The chemical problem on this SCP2 domain-containing protein was how to cover greasy helical side chains while also satisfying the polar backbone of an adjoining loop and strand. Burying the former tends to be favorable, but burying the latter without hydrogen-bond partners carries a cost.

Target sequence: MSAKELLGQIVGRANGNEAVKKDLTGFNKVFQFKVSDSSPFYVAIENGSVALKDGDAPSPSATITGTDAVLSDMFSGKLDPIKAFMAGQIKVSGDVFSTQKLTGVISKLRA

Starting binder, a 78-residue minibinder: SEERERELKRLWKRLSELLRQAYDYKEGGGKDPEEEKRYIEEIAKLMRKIGRVLELSEEELERGVEQERRKLEEVFAQ

The two are predicted to dock like this:
């Protein structure tokens, strides 16, 4: 399953979870994913709603770059995102601290 | 362990703050090569500390540090 497909499932669960939507109220951020061996996509979080979109965001809060395999492993819980960052398996530009909230949401909602 | 996870949270917070300070220094018009080197060195030092807590191999750790060093050098060169 691709990183985008995995994240799409998680985004769907986030939008159906009132506690998560409440937790995300006031956290308005855009996370760009640049996939070195696949098409880019981004996650926009606004007013408790989460959207997964194809392509490039106009002004992302942070950009995460990696292969589809590495991102899939991160979203499925096989790879710790902090380990991936420290080992150079992903590159994070922009608001690195804000990515922790996204990581927490993914961790809570992965199946 | 709980203790290891708390240490990682503290170290990660410090790294995130130091990264923010480095970017803010550049956006604020900072151009001193010695300050730029100091940020890069302190960030690398903290990354190595975190990587050791995470038990990364020396090869993995150096790859990550070098990648971040290059990213910061590009930021400062803008």
């Amino acid at each position: 399953m691709s990183a985008k497909e995995l994240l799409g499932q998680i985004v769907g669960r986030a939008n159906g979870n009132e506690a998560v939507k409440k937790d995300l109220t006031g956290f308005n951020k855009v996370f760009q994913f640049k996939v070195s061996d696949s098409s880019p996509f981004y996650v926009a979080i606004e007013n408790g709603s989460v959207a997964l979109k194809d392509g490039d965001a106009p002004s992302p809060s942070a950009t995460i770059t990696g292969t589809d395999a590495v991102l899939s492993d991160m979203f499925s819980g096989k790879l710790d995102p902090i380990k991936a960052f420290m080992a150079g398996q992903i590159k994070v530009s922009g608001d690195v601290f804000s990515t922790q909230k996204l990581t927490g949401v993914i961790s809570k909602l992965r199946a | 362990s709980e203790e290891r996870e708390r240490e990682l949270k503290r170290l990660w917070k410090r790294l995130s703050e130091l990264l923010r300070q480095a970017y803010d220094y550049k956006e604020g018009g900072g151009k001193d090569p010695e300050e730029e080197k100091r940020y890069i060195e302190e960030i690398a030092k903290l990354m190595r500390k975190i990587g050791r807590v995470l038990e990364l191999s020396e090869e993995e750790l150096e790859r990550g540090v070098e990648q971040e060093r290059r990213k910061l050098e590009e930021v400062f060169a803008q």

Every structure and effect reported here was computed, not measured. Residues numbered 80 or higher belong to the target, and all others mentioned belong to the binder.

## Round 1: positions 20 and 63

Checked in silico, p.Arg20Phe + p.Arg63Ser looked like a binder downgrade. Arg63 had hydrogen-bonded to the backbone of target Ala87, which the short serine only grazed. Phe20 found no steady partner where arginine had brushed Phe97. The lost bond may have mattered, but neither mutation was tested alone.

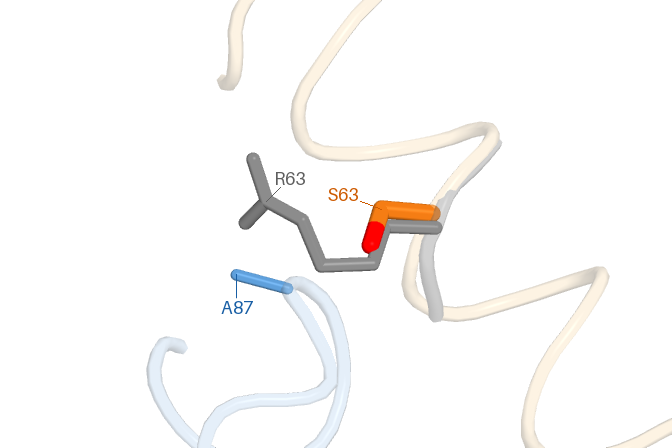
p.Arg63Ser near Ala87, with the old side chain gray, the new one orange and target residues blue. Only one of the repeated predictions is pictured each time, with dashes for its possible hydrogen bonds; the discussion ignores those that don't recur across predictions.

## Round 2: position 19

The model suggested that p.Leu19His left affinity about where it was. Leucine in the first helix had rested against target Val96, while histidine made no consistent contact, so that hydrophobic touch was apparently dispensable here. The starting design stayed.

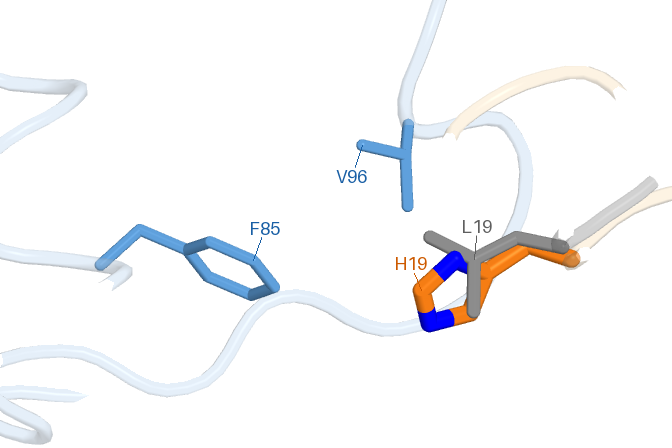
p.Leu19His with target Phe85 and Val96.

## Round 3: positions 60 and 71

For p.Glu60Asp + p.Lys71Ala, the predicted call was little change in binding. Alanine gave up lysine's hydrogen bond to the Val92 backbone and most of its contact with Lys91, while Asp60 settled closer against Ala87. These effects may have been small or canceled out. Neither mutation was kept.

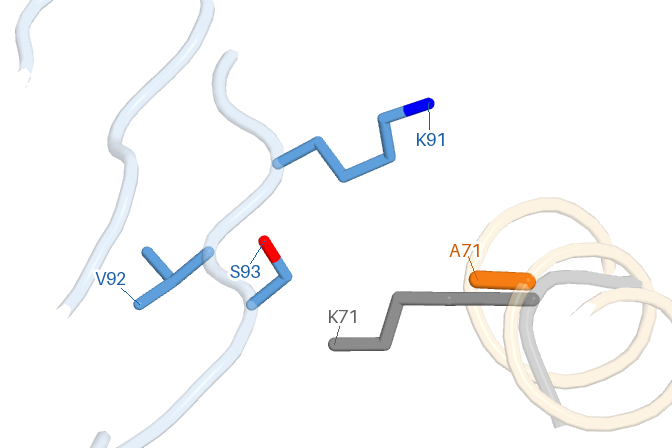
p.Lys71Ala with target Lys91, Val92 and Ser93.

## Round 4: positions 16 and 67

In silico, p.Ser16Met + p.Gln67Asn looked like an upgrade and became the best design so far. Position 16 moved its contact from Phe97 to Gln100, while binder Leu19 and Tyr23 picked up Phe97. Binder Trp12 traded packing against Val96 and Gln100 for a hydrogen bond to Gln100.

In the third helix, the shorter Asn67 lay against Lys91, giving up Gly88 and a bond to the Ile90 backbone. The gain may have come from the broader repacking, and belonged to the pair.

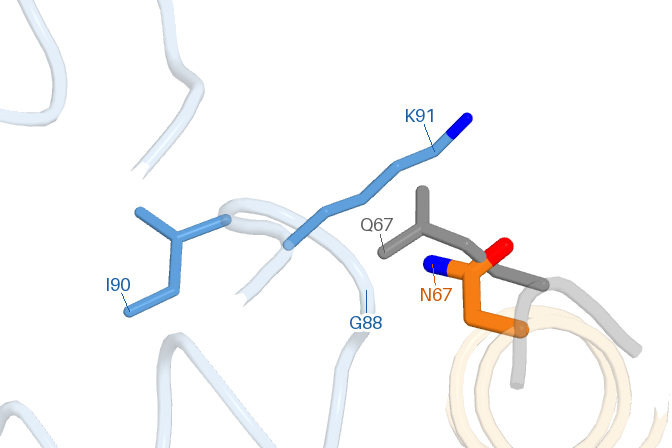
p.Gln67Asn with target Gly88, Ile90 and Lys91.

## Round 5: positions 20 and 51

The model put affinity far lower with p.Arg20Tyr + p.Gly51Leu and could not place the binder reliably. Arg20 had lain against Phe97, and Gly51 in the second helix had skimmed Met86. Leucine may have overcrowded that spot, though tyrosine could also have been responsible.

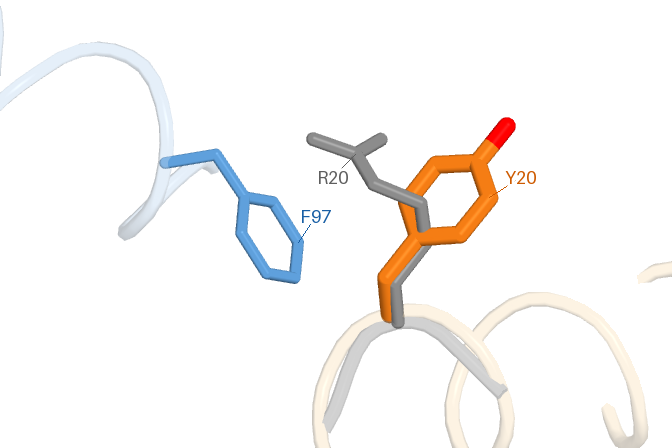
p.Arg20Tyr near target Phe97, overlaid on the earlier design's pose.

## Round 6: position 71

Next came p.Lys71Ser, which was predicted to enhance binding and was carried forward. Serine kept the Val92 backbone hydrogen bond and the Ser93 contact. Binder Leu19 shifted from Phe97 to Val96, and Tyr23 from Phe97 to Gly94 and Asp95. A small polar residue plausibly satisfied the strand without putting a flexible positive charge near target Lys91. Alanine, tried earlier, had no hydroxyl to offer.

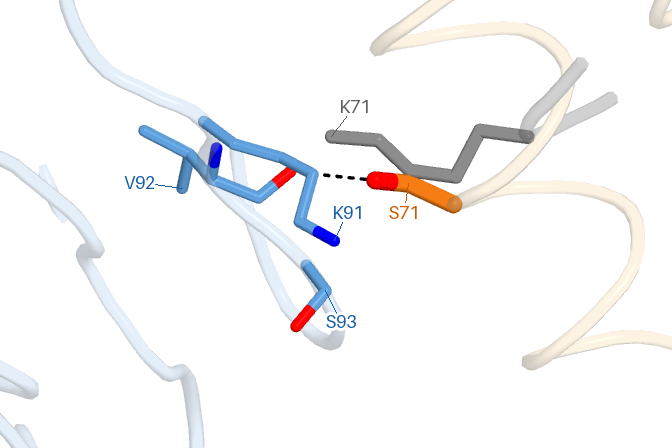
p.Lys71Ser with target Lys91, Val92 and Ser93.

## Round 7: position 51

Computationally, p.Gly51Ala looked like a wash and was not retained. Like glycine, alanine only brushed Met86, so a methyl group seemed to fit without adding useful packing.

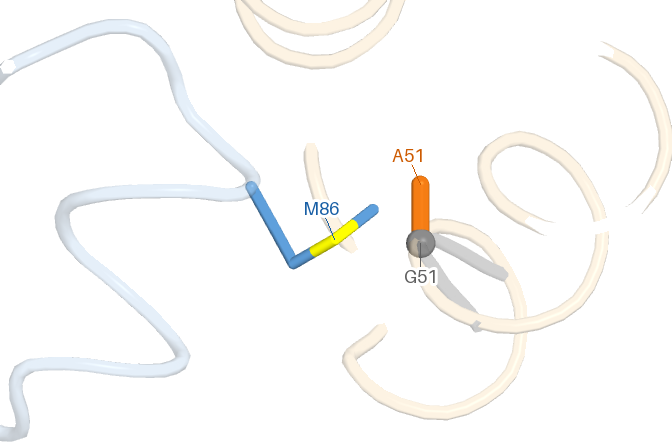
p.Gly51Ala beside target Met86.

## Round 8: positions 12, 20 and 47

The model suggested that p.Trp12Arg + p.Arg20Gln + p.Met47Ile left affinity much lower, with no trustworthy bound arrangement. Trp12 had covered Ile82, Phe85 and Met86 and bonded to Gln100. Met47 had touched Phe85 and Met86, and Arg20 had touched Phe97. Replacing the broad indole with a charge on that greasy patch was my main suspect, though it was not isolated.

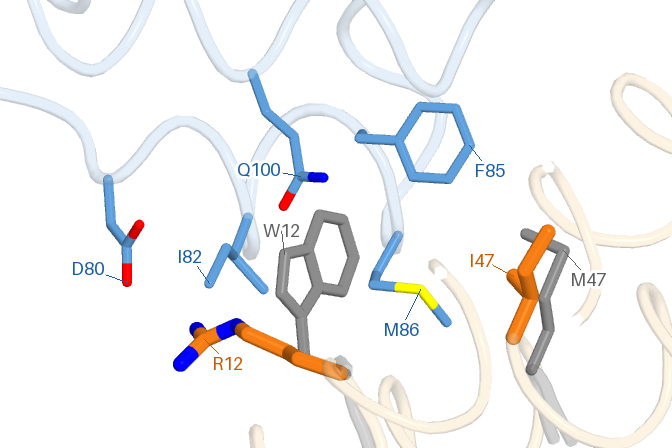
p.Trp12Arg + p.Met47Ile near target Ile82, Phe85, Met86 and Gln100, overlaid on the earlier design's pose.

## Round 9: positions 16, 56 and 75

With p.Met16Phe + p.Leu56Glu + p.Val75Ala, the predicted call was sharply reduced binding, and the placement was uncertain. Met16 had contacted Phe97 and Gln100, the loop residue Leu56 had covered Lys83, Met86 and Ala87, and Val75 had met Gly94. A rigid ring, a carboxylate on mostly nonpolar surface or a shortened side chain could each have hurt.

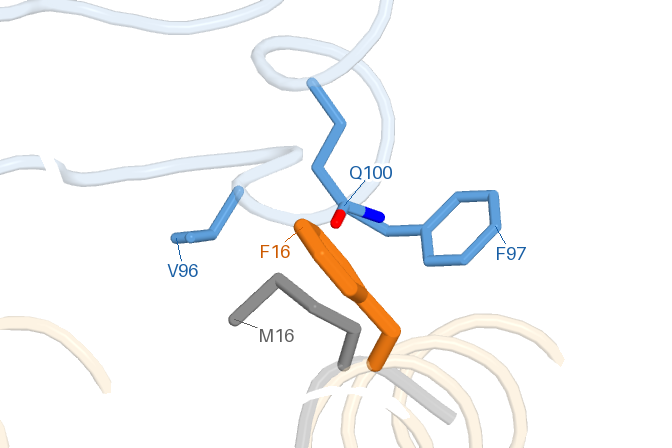
p.Met16Phe near target Val96, Phe97 and Gln100, overlaid on the earlier design's pose.

## Round 10: positions 17, 51 and 63

Checked in silico, p.Glu17Leu + p.Gly51Ile + p.Arg63Val looked like a major downgrade. Position 17 still only grazed Phe97. Ile51 pressed against Met86, but binder Met47 lost Phe85, and Val63 kept Gly88 without the Ala87 backbone bond. As in round 5, bulk at 51 may have disturbed the fit.

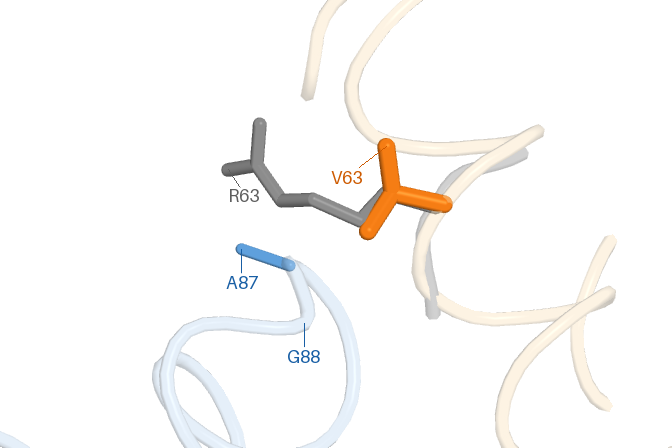
p.Arg63Val with target Ala87 and Gly88.

## Round 11: positions 17, 54 and 56

Modelled affinity fell with p.Glu17Leu + p.Leu54Ile + p.Leu56Phe. Leu17 now reached Phe97, Ile54 added Lys83, and Phe56 kept leucine's partners. However, binder Trp12 lost Met86, Tyr23 lost Asp95 and Glu60 lost Ala87. The new hydrophobic contacts may have come at the expense of better ones.

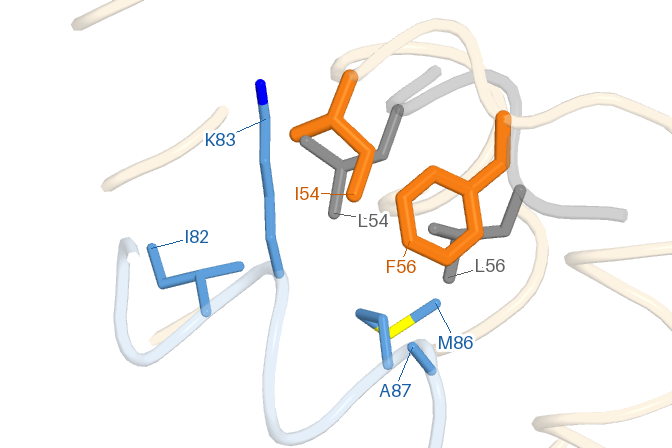
p.Leu54Ile + p.Leu56Phe with target Ile82, Lys83, Met86 and Ala87.

## Round 12: positions 54, 60 and 67

The prediction for p.Leu54Thr + p.Glu60Ser + p.Asn67Ser was much weaker binding. All three side chains shrank, and their respective packing against Met86, Ala87 and Lys91 faded or vanished. Binder Tyr23 gained a Val92 backbone bond, which apparently could not compensate.

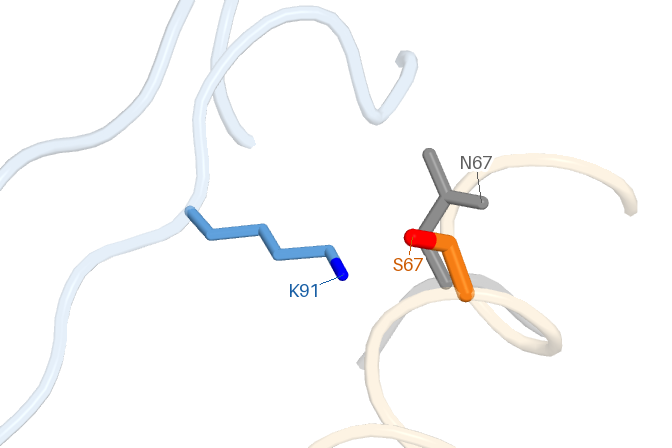
p.Asn67Ser near target Lys91, with the old binder overlaid on the new pose.

## Round 13: positions 19, 28 and 70

In silico, p.Leu19His + p.Gly28Asn + p.Arg70Glu looked like an upgrade, and all three were carried forward. Arg70 had made no steady contact, whereas Glu70 formed a salt bridge with target Lys91. Binder Asn67 also gained an Ile90 backbone bond. His19 held Val96 this time, and position 28 stayed off the interface. The charge reversal was the likeliest explanation, especially given round 2, but it was never tested alone.

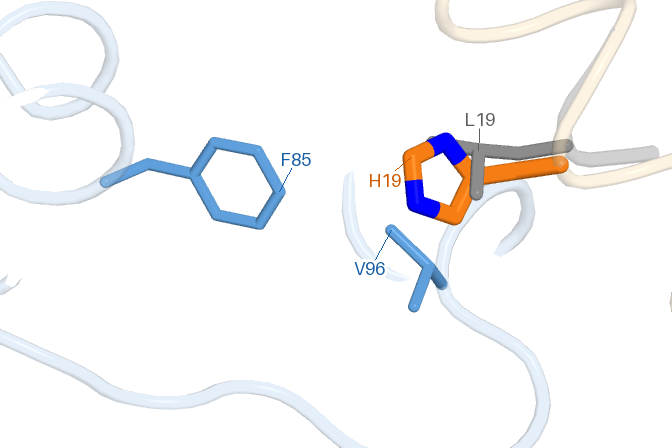
p.Leu19His with target Phe85 and Val96.

## Round 14: positions 19 and 20

The model suggested that p.His19Val + p.Arg20Leu left affinity far lower. His19 had touched Val96 and Arg20 had touched Phe97, and neither replacement kept a steady contact. Both were greasier but shorter, so reach may have mattered more than hydrophobicity.

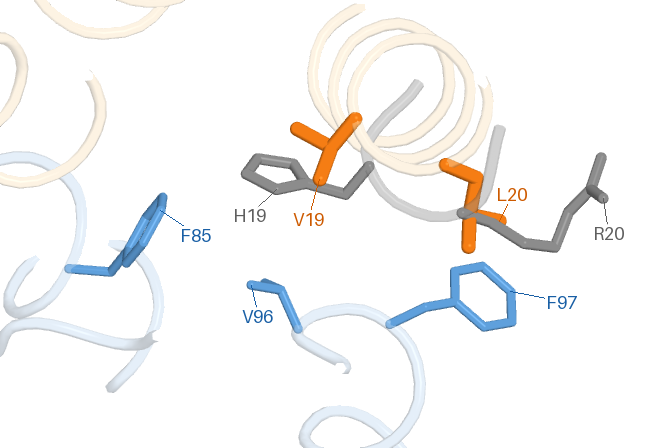
p.His19Val + p.Arg20Leu with target Phe85, Val96 and Phe97.

## Round 15: position 20

On its own, p.Arg20Ile was predicted to reduce binding. Isoleucine still lay against Phe97, but binder Asn67 lost its Ile90 backbone bond. The local contacts did not explain the drop, although arginine's long, charged side chain may suit an aromatic face better.

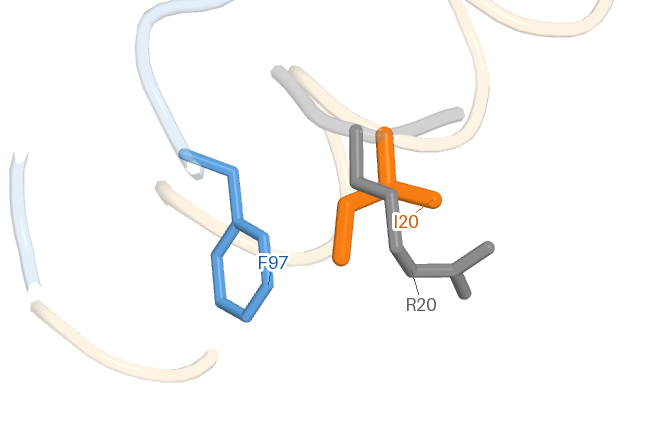
p.Arg20Ile beside target Phe97.

## Round 16: positions 54 and 68

Computationally, p.Leu54Val + p.Glu68Tyr looked like a large downgrade. Val54 touched Lys83 instead of Met86, while Tyr68 kept glutamate's contact with Phe85. Binder Arg63 lost Gly88, and Asn67 lost both Ile90 and Lys91. The bigger ring may have displaced the third helix, though every variant with a beta-branched residue at 54 also fared worse.

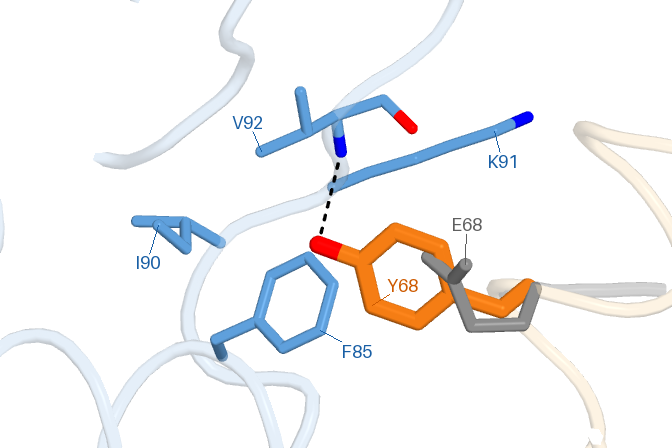
p.Glu68Tyr with target Phe85, Ile90, Lys91 and Val92.

## Round 17: positions 16, 23 and 50

Modelled affinity dropped steeply with p.Met16Lys + p.Tyr23Phe + p.Ile50Leu. Lys16 hydrogen-bonded to Gln100 but gave up methionine's packing on Val96 and Phe97. Phe23, lacking the hydroxyl, lost Gly94 and Asp95, while Leu50 kept Met86. The first-helix losses seemed the likelier cause.

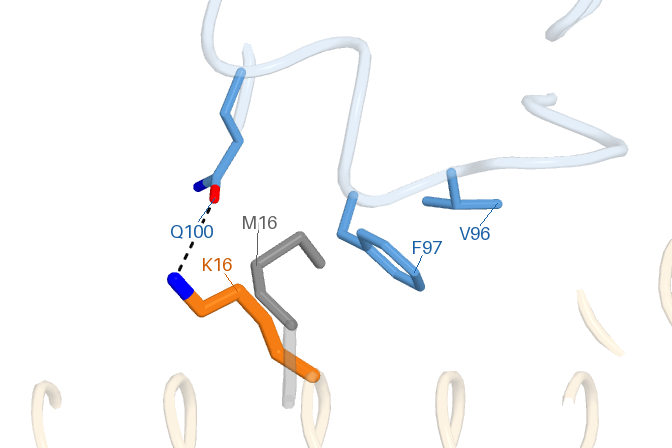
p.Met16Lys with target Val96, Phe97 and Gln100.

## What the predictions favor

The best design overall came from round 13. It carried p.Ser16Met + p.Leu19His + p.Gly28Asn + p.Gln67Asn + p.Arg70Glu + p.Lys71Ser, had a confidently modelled interface, and was predicted to bind far better than the start.

Final sequence: SEERERELKRLWKRLMELHRQAYDYKENGGKDPEEEKRYIEEIAKLMRKIGRVLELSEEELERGVENERESLEEVFAQ

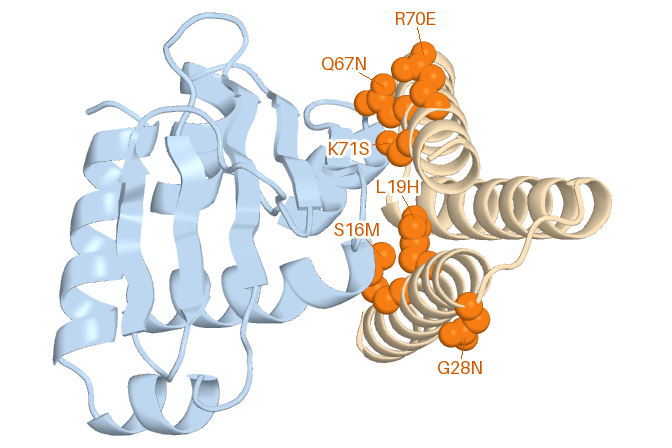
The final complex, with the target pale blue, the binder pale orange and side chains that differ from the start as orange spheres.

On the target's helices, the predictions favor nonpolar cover: Trp12 over Ile82, Phe85 and Met86, with Met47, Ile50, Leu54 and Leu56 around Met86. Flexible Met16 spans Val96, Phe97 and Gln100, flanked by His19 on Val96, Arg20 on Phe97 and Tyr23 on Gly94 and Asp95.

Along the loop and strand, they favor compact polar residues and complementary charge. Asn67 bonds to the Gly88 and Ile90 backbone, Ser71 bonds to that of Val92, and Glu70 and Glu74 pair with Lys91.

They argue against charges at 12, 16 or 56, anything larger than alanine at 51, beta-branching at 54, and swapping Arg20 for a hydrophobic residue. Only the last was supported by a single mutation, so the others remain inferences from combinations.